Nanobody designs against a bacterial DUF952 domain-containing protein

The target, a DUF952 domain-containing protein: MTDSLIYKIAPRALWQAAEAAGRFEGAPVDVADGFIHFSTSAQVAETAAKHFAGQDDLLLVAVRTERLDPALLRYEPSRGGDLFPHLYGPLDLQAVAWVRELPLGPHGRHLFPAFEG

The starting nanobody, numbered sequentially along its chain: QVQLVESGGALVQPGGSLRLSCAASGFTVSDRAMKWYRQAPGKEREWVAAIYRTRGRTTYEDSVKGRFTISRDDARNTVYLQMNSLKPEDTAVYYCAAVTPVSGLNPYLGGLYVHWGQGTQVTVSS

The two are predicted to dock like this:
């Protein structure tokens, strides 16, 4: 595991429900698969383009991998054969490093902050 | 339009076996996480088992591991709960549940709710 941060794109309303509950159980796709899909910094722009095209009111959630149970975090093949971080349990919000707006830019692509690390 | 109909509940002796069925309509069972819950008299509904979309992975509550098996038959659009070595504490109404996206169209968006069946009574008594 080489990444200090992994990222989840979430609609604001879904994330607000997680904040009220104290943990994030996942988007519908995560619940259906039985693990929360994350992206690395190298993957997250493509994730936005493939699954969130044209969507506003999104948040970018950064999660510190060292705050996750290592038995539950696996890097596994997904679309395209690349390894993506999957968390096999709910996300405890104490593992969240930050949450930021993920706005649409002028070309219909989401505007990402500079990634650290 | 989503319907879940449980069947197979019965009165059985301790140590006996039952197979519960959950016939689904309005969606394909392999497209969602499907779960069994149970509710004993005077208690809150509790999770028992789940089968997930990806690779059909299954998970179980600790007290039923090794005794209960969740499975699905995609051709019949049906989820099963095979219950072996039944104990009096397994007495409950058993509910099939489908985890359902609120939006319905984009599974990366929206919230979730659980669609419940009507339940089927399992009674384990000598």
């Amino acid at each position: 595991m080489t990444d200090s941060l992994i990222y989840k794109i979430a609609p604001r309303a879904l994330w607000q429900a997680a904040e009220a509950a104290g943990r994030f159980e996942g988007a519908p796709v995560d619940v259906a698969d039985g693990f929360i899909h994350f992206s690395t910094s190298a993957q997250v722009a493509e994730t936005a383009a493939k699954h969130f095209a044209g969507q506003d009111d999104l948040l970018l959630v950064a999660v510190r991998t060292e705050r996750l149970d290592p038995a539950l975090l696996r890097y596994e093949p997904s679309r395209g054969g690349d390894l993506f971080p999957h968390l096999y349990g709910p996300l405890d919000l104490q593992a969240v490093a930050w949450v930021r707006e993920l706005p649409l830019g002028p070309h219909g692509r989401h505007l990402f902050p500079a990634f650290e690390g | 339009q989503v319907q879940l109909v449980e069947s197979g509940g019965a009165l059985v002796q301790p140590g006996g076996s039952l197979r519960l069925s959950c016939a689904a309509s309005g969606f394909t069972v392999s497209d969602r996480a499907m779960k069994w819950y149970r509710q004993a008299p005077g208690k809150e509904r509790e999770w028992v088992a789940a089968i997930y979309r990806t690779r059909g992975r299954t998970t179980y509550e600790d007290s039923v591991k090794g005794r209960f098996t969740i499975s699905r038959d995609d051709a019949r659009n049906t989820v099963y709960l095979q219950m072996n070595s039944l104990k009096p504490e397994d007495t409950a109404v058993y509910y099939c549940a489908a985890v359902t996206p609120v939006s319905g169209l984009n599974p990366y968006l929206g919230g979730l709710y659980v669609h419940w069946g009507q339940g089927t009574q399992v009674t384990v008594s000598s």

All structures and binding outcomes here are computed predictions, and none comes from an assay.

Q: How would you rate R55T/V99I/Y108V/G110D as a change to the starting binder?

A: Very harmful, by prediction. The binder's Tyr108, in CDR3, lies against target Val29, His51 and Phe52 and hydrogen-bonds to His51. Valine lacks its reach and its hydroxyl, which may be why no reliable complex emerges. The other replaced residues only graze the target but could share the blame. The start remains the incumbent.

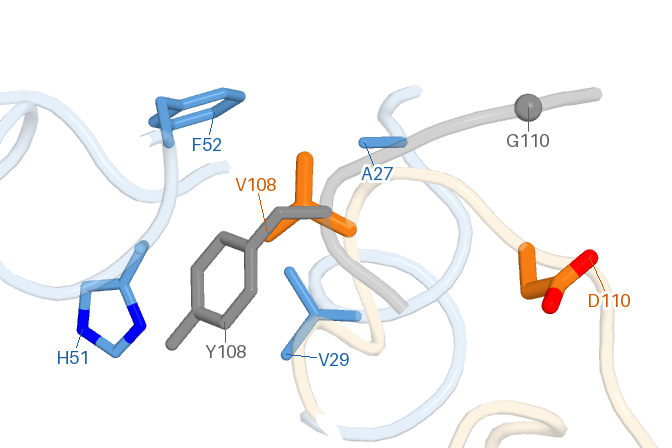
Y108V and G110D near target Val29, His51 and Phe52, with old side chains gray, new ones orange and target residues blue. Here and below, any dashes link polar atoms that lie close in one sampled model; the discussion ignores those that don't recur across predictions.

Q: In brief, what is the predicted effect of N106H/G110I on binding?

A: Strongly negative. The binder's Asn106 hydrogen-bonds to the backbone of target His51, and its Gly110 brushes target Pro28. The new design cannot be placed with confidence. Histidine may miss the bond, or isoleucine may distort a loop that relies on glycine's flexibility.

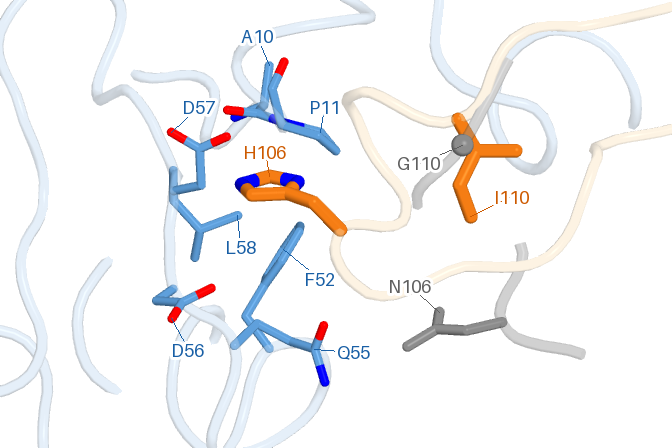
N106H/G110I laid onto the incumbent's pose, near target Pro11, Phe52 and Gln55.

Q: Is Y52H/G110V likely to hurt the interaction?

A: Yes, it is predicted to hurt badly. The binder's Tyr52, in CDR2, rests against target Asp33 and Gly34, and a smaller histidine ring may cover them less well. Binder Gly110 again takes a branched side chain, so either replacement could explain the lack of a settled binding mode.

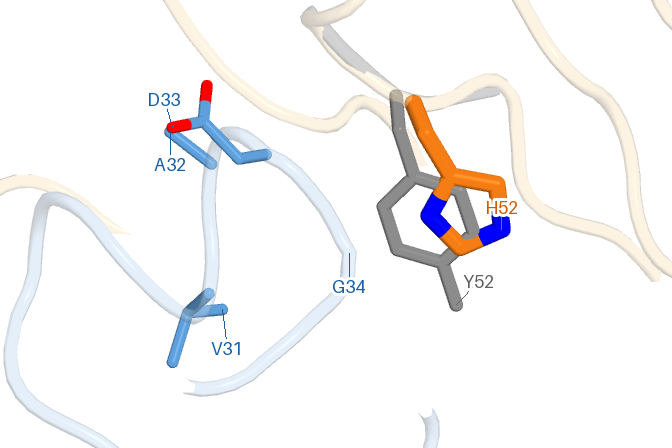
Y52H laid onto the incumbent's pose, beside target Ala32, Asp33 and Gly34.

Q: What is the expected effect of N106F/P107W?

A: It is expected to diminish binding greatly. The binder's Pro107 nestles against target Val29, and their backbones share a hydrogen bond. Tryptophan may be too bulky for so close an approach, while phenylalanine cannot reproduce binder Asn106's side-chain bond to target His51. No dependable complex is found.

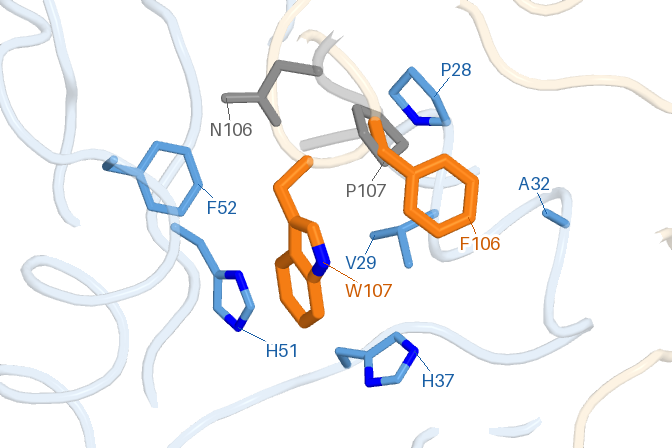
P107W and N106F with target Pro28, Val29, His51 and Phe52.

Q: How would you rate T54H/R55V/P101I/Y108I?

A: Most likely very harmful to predicted binding. The binder's Thr54 hydrogen-bonds to target Asp33 and touches Phe35, while its Pro101 leans on target Pro28. Both change, along with the aromatic ring at binder position 108 and the peripheral Arg55. The design has no trustworthy placement, perhaps because CDR2 and CDR3 are disturbed together.

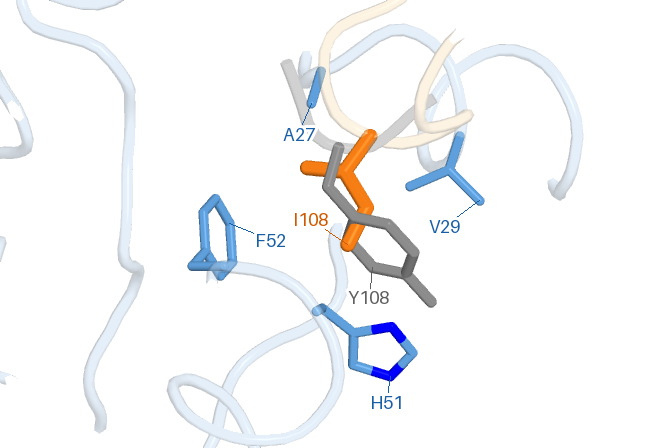
Y108I with target Ala27, Val29, His51 and Phe52.

Q: What is the predicted effect of R32Y/Y108W?

A: Positive. The binder's Trp108 keeps tyrosine's contacts with target Val29, His51 and Phe52, still hydrogen-bonds to His51, and also reaches His37. The larger indole plausibly fills this ring-lined site better while retaining a hydrogen-bond donor. In CDR1, Tyr32 grazes target Ala32, whereas the arginine had no lasting contact. Tryptophan seems the likelier contributor, though it is not tested alone. Both replacements pass into the new incumbent.

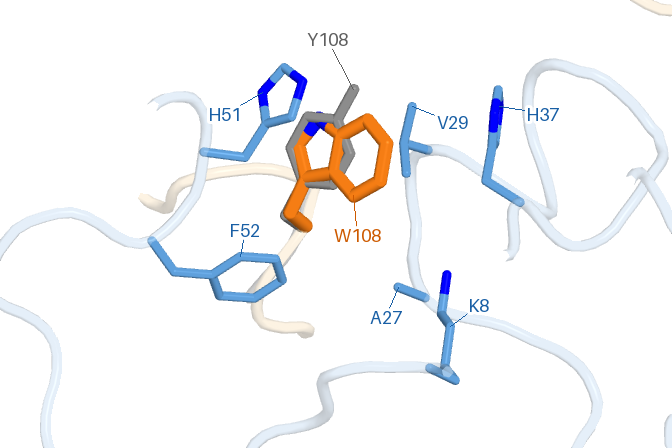
Y108W among target Val29, His37, His51 and Phe52.

Q: Is A33T/T54K/R57Y/W108Y likely to hurt the interaction?

A: Yes, the predicted loss is large. Back as tyrosine, binder residue 108 loses target His37 and, in this model, the bond to His51. The binder's Lys54 still touches target Asp33 but gives up threonine's hydrogen bond and its Phe35 contact. Binder Tyr57 stays against target Tyr88 without arginine's bond to the Gly34 backbone. Target Ala32 gains a hydrogen bond from binder Thr33 and contact with Pro101, but loses its backbone bond to binder Arg53. The gains apparently fall short of the losses.

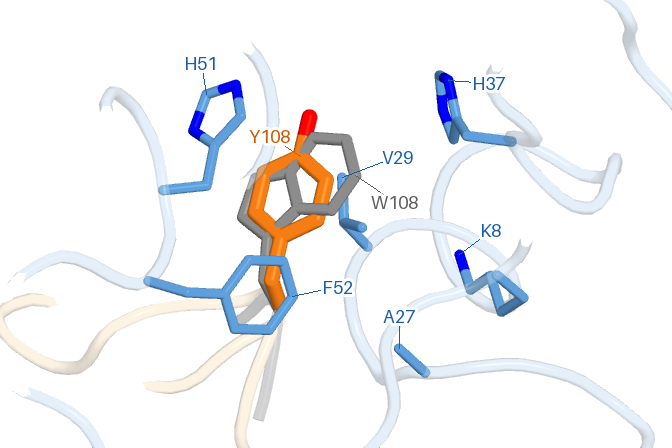
W108Y among target Val29, His37, His51 and Phe52.

Q: What should we expect from Y52N/R53V/R57I/G110L?

A: Much weaker predicted binding. The binder's Arg53 forms a salt bridge with target Asp33 and a backbone hydrogen bond with Ala32. Valine removes that charge, and asparagine removes the neighbouring Tyr52 ring. With binder Arg57 and Gly110 also replaced and no credible complex to inspect, the blame cannot be divided.

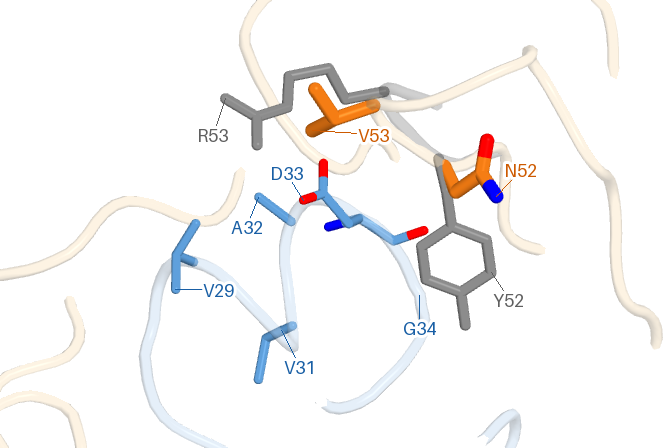
Y52N and R53V laid onto the incumbent's pose, by target Ala32, Asp33 and Gly34.

Q: How would you rate R57G/G111T?

A: Neutral for predicted binding, most likely. Glycine at binder position 57 gives up the bond to target Gly34 and the contact with Tyr88, while binder Arg53 gains packing against target Asp33. The binder's Thr111 skims target Pro28, as glycine did. Arg57 thus looks dispensable, unless the other changes offset its loss. Neither replacement is carried forward from this design.

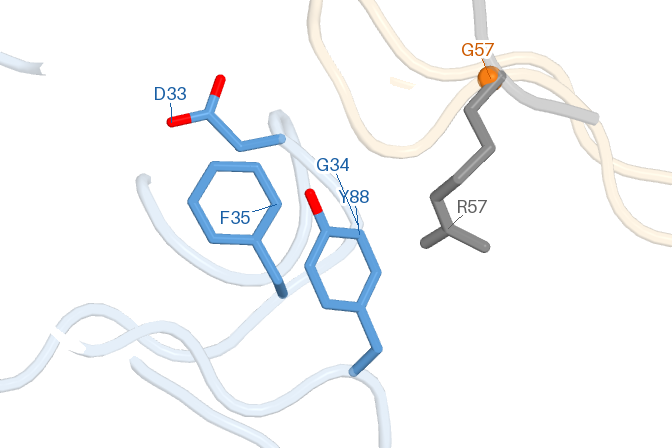
R57G with target Asp33, Gly34, Phe35 and Tyr88.

Q: Briefly, what is the computed effect of Y52P/N106Q/P107A/L109I?

A: Strongly negative. The binder's Leu109 sits against target Pro11, Phe52 and Gln55, where isoleucine's earlier branch may fit poorly. Elsewhere in the binder, proline removes the Tyr52 ring and constrains the backbone, glutamine lengthens the amide at 106, and alanine trims 107. No firm pose remains to show which matters most.

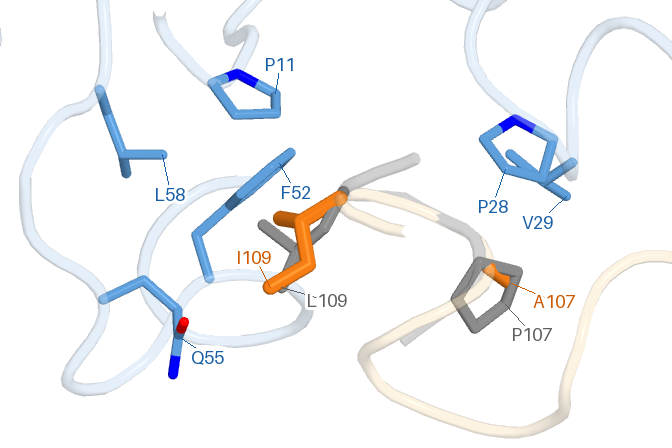
L109I and P107A with target Pro11, Val29, Phe52 and Gln55.

Q: Is P107G/Y113S likely to hurt the interaction?

A: No, it is predicted to help. The binder's Gly107 loses proline's packing against target Val29 but keeps the backbone hydrogen bond. Binder Pro101 now reaches that valine, and binder Arg53 settles against target Asp33, suggesting a small adjustment of the loops. Binder position 113 makes no lasting contact before or after, so contacts do not explain its part. This design becomes the incumbent.

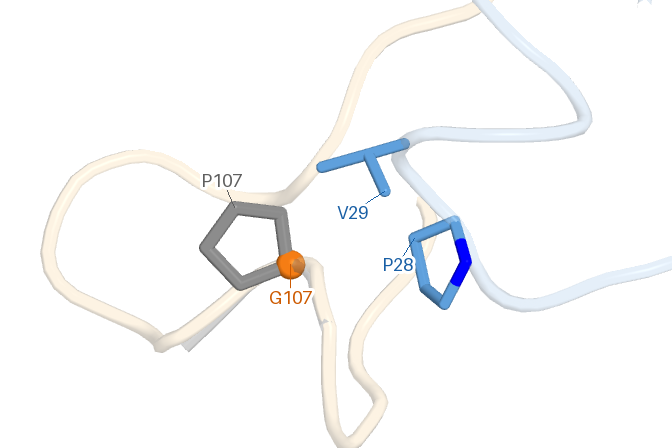
P107G beside target Pro28 and Val29.

Q: What is the expected effect of Y52S/R53N?

A: It is expected to diminish binding sharply. Both binder residues address target Asp33, one with a ring and the other with a positive charge. Small, neutral side chains offer neither, and the design finds no convincing placement. This suggests that the pair matters, without separating their roles.

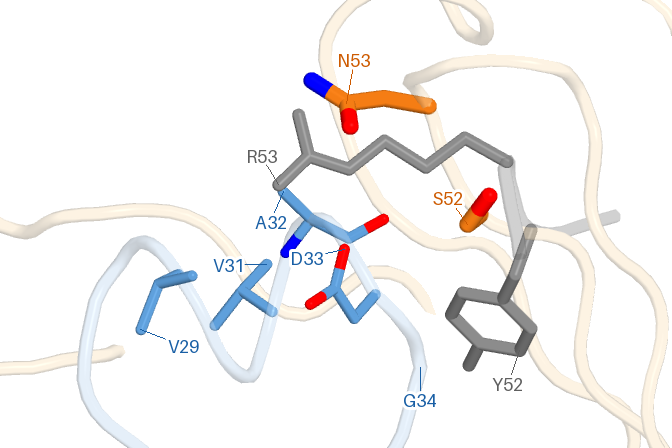
R53N and Y52S with target Ala32, Asp33 and Gly34.

Q: How would you rate A33L/R53G/T54I/P101A?

A: Very harmful, as modelled. Target Asp33 loses both the charge of binder Arg53 and the hydroxyl of Thr54. Leucine at binder position 33 may crowd target Ala32, and alanine at 101 offers less surface to target Pro28 and Val29. These remain inferences, since the new complex is unresolved.

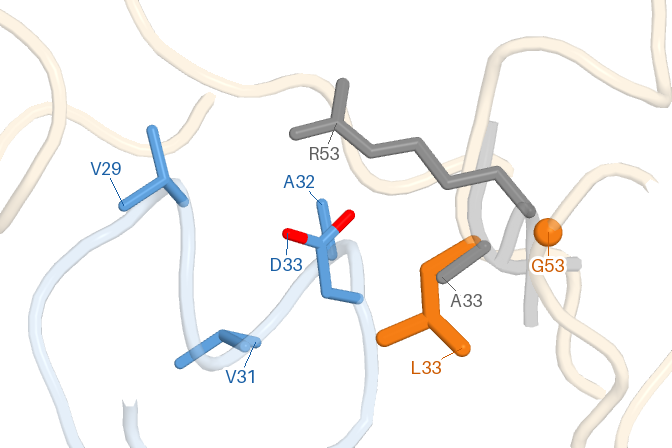
R53G and A33L laid onto the incumbent's pose, near target Val31, Ala32 and Asp33.

Q: In brief, what does R53K/W108T do to predicted binding?

A: The effect is strongly negative. Threonine is probably too short to span target Val29, His37, His51 and Phe52 as binder Trp108 does. Lysine keeps the charge facing target Asp33 but lacks arginine's flat, branched tip, so it too may contribute to the loss of a clear binding mode.

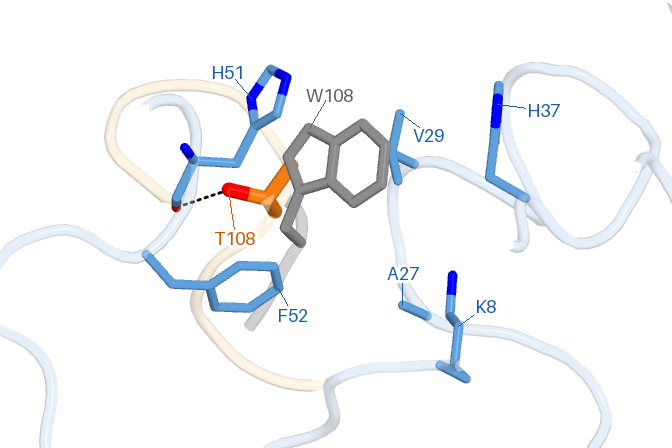
W108T among target Val29, His37, His51 and Phe52.

Q: Is G110H/G111Y likely to hurt the interaction?

A: Yes, severely, according to the prediction. Both binder glycines only brush target Pro28, so lost contacts hardly explain why no reliable complex forms. The rings may crowd the target or reshape CDR3. Position 111 has already accepted threonine, whereas every design replacing Gly110 has fared badly, though always with other replacements present.

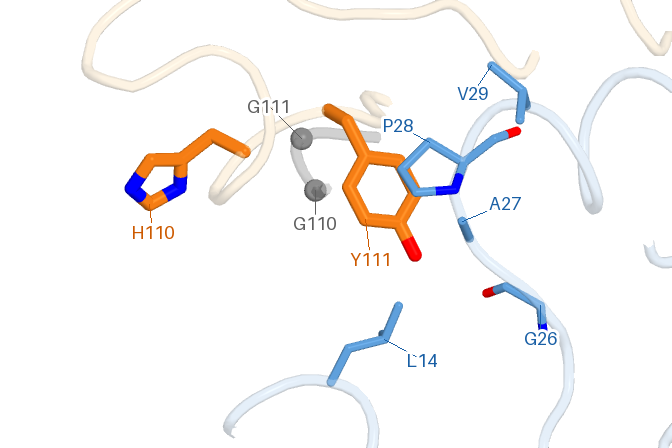
G110H/G111Y laid onto the incumbent's pose, near target Leu14, Ala27 and Pro28.

Q: What should we expect from R55P/T100G/G107P/G111T?

A: It is expected to enhance binding. The binder's restored Pro107 rests on target Val29 again and keeps the backbone bond, while Pro101 lets go of that valine. Binder Gly100 grazes target Pro28 as well as Ala32, and binder Thr111 stays lightly against Pro28. In CDR2, Pro55 gives up a salt bridge that the incumbent's Arg55 makes with target Glu76. Binder Tyr52 gains contact with target Ala32, and binder Thr54 shifts its hydrogen bond to the backbone of target Asp33. Altered loop shapes may seat the binder better, but no single replacement can take the credit. This design becomes the incumbent.

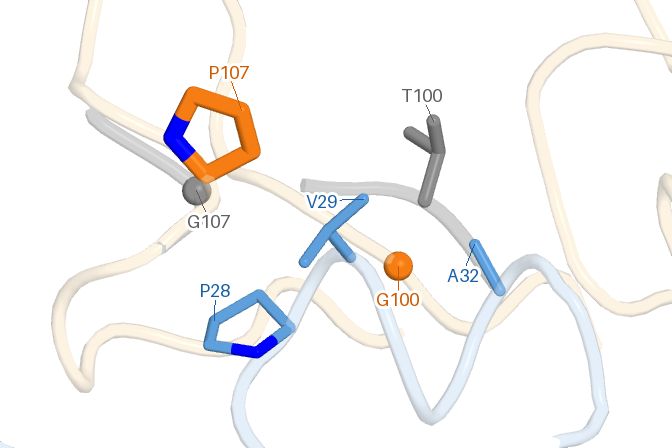
G107P and T100G with target Pro28, Val29 and Ala32.

Q: How would you rate G100M/W108T?

A: Most likely very harmful to predicted binding. Threonine again removes the binder's indole from target Val29, His37, His51 and Phe52, and again the design cannot be placed reliably. The repetition points toward Trp108, although methionine at binder position 100 might also crowd target Pro28 and Ala32.

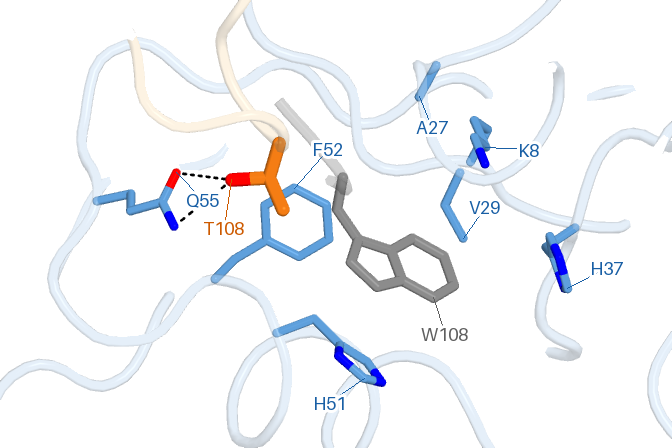
W108T with target Val29, His37, His51, Phe52 and Gln55.

The best design overall carries R32Y/R55P/T100G/Y108W/G111T/Y113S relative to the start. It is predicted to bind far better, and its interface is modelled with confidence.

Its sequence: QVQLVESGGALVQPGGSLRLSCAASGFTVSDYAMKWYRQAPGKEREWVAAIYRTPGRTTYEDSVKGRFTISRDDARNTVYLQMNSLKPEDTAVYYCAAVGPVSGLNPWLGTLSVHWGQGTQVTVSS

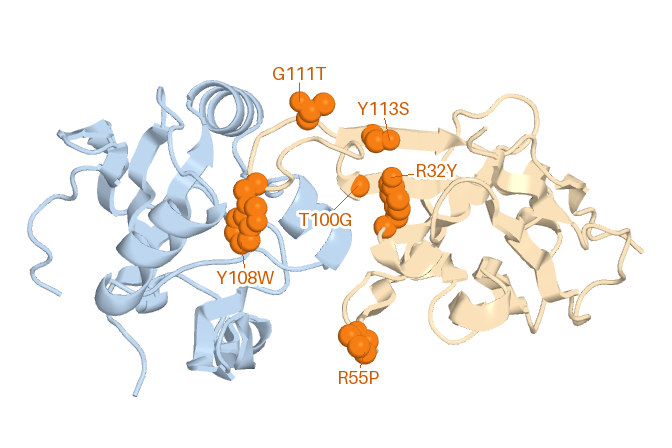
The final complex, with the target pale blue, the binder pale orange and side chains that differ from the start as orange spheres.

What, then, does this target want from a binder? In CDR3, the predictions favor a large aromatic hydrogen-bond donor at 108, preferably tryptophan, against target Val29, His37, His51 and Phe52. Around it, the binder's Asn106 bonds to the backbone of target His51, and nonpolar side chains cover nonpolar patches: Pro101 on target Pro28, Leu109 on target Pro11 and Phe52, and Leu112 on target Pro28 and Val31. Either proline or glycine at binder position 107 preserves the backbone bond to target Val29.

In CDR2, they favor surrounding target Asp33 with an aromatic ring at 52, arginine at 53 and a small hydroxyl side chain at 54. The binder's arginines at 55 and 57 appear more negotiable.

The predictions disfavor designs that put a small or aliphatic residue at binder position 108, strip the ring or charge from 52 and 53, replace Asn106, or give Gly110 a side chain. Because the replacements always come in groups, these preferences rest on recurring patterns and remain inferences.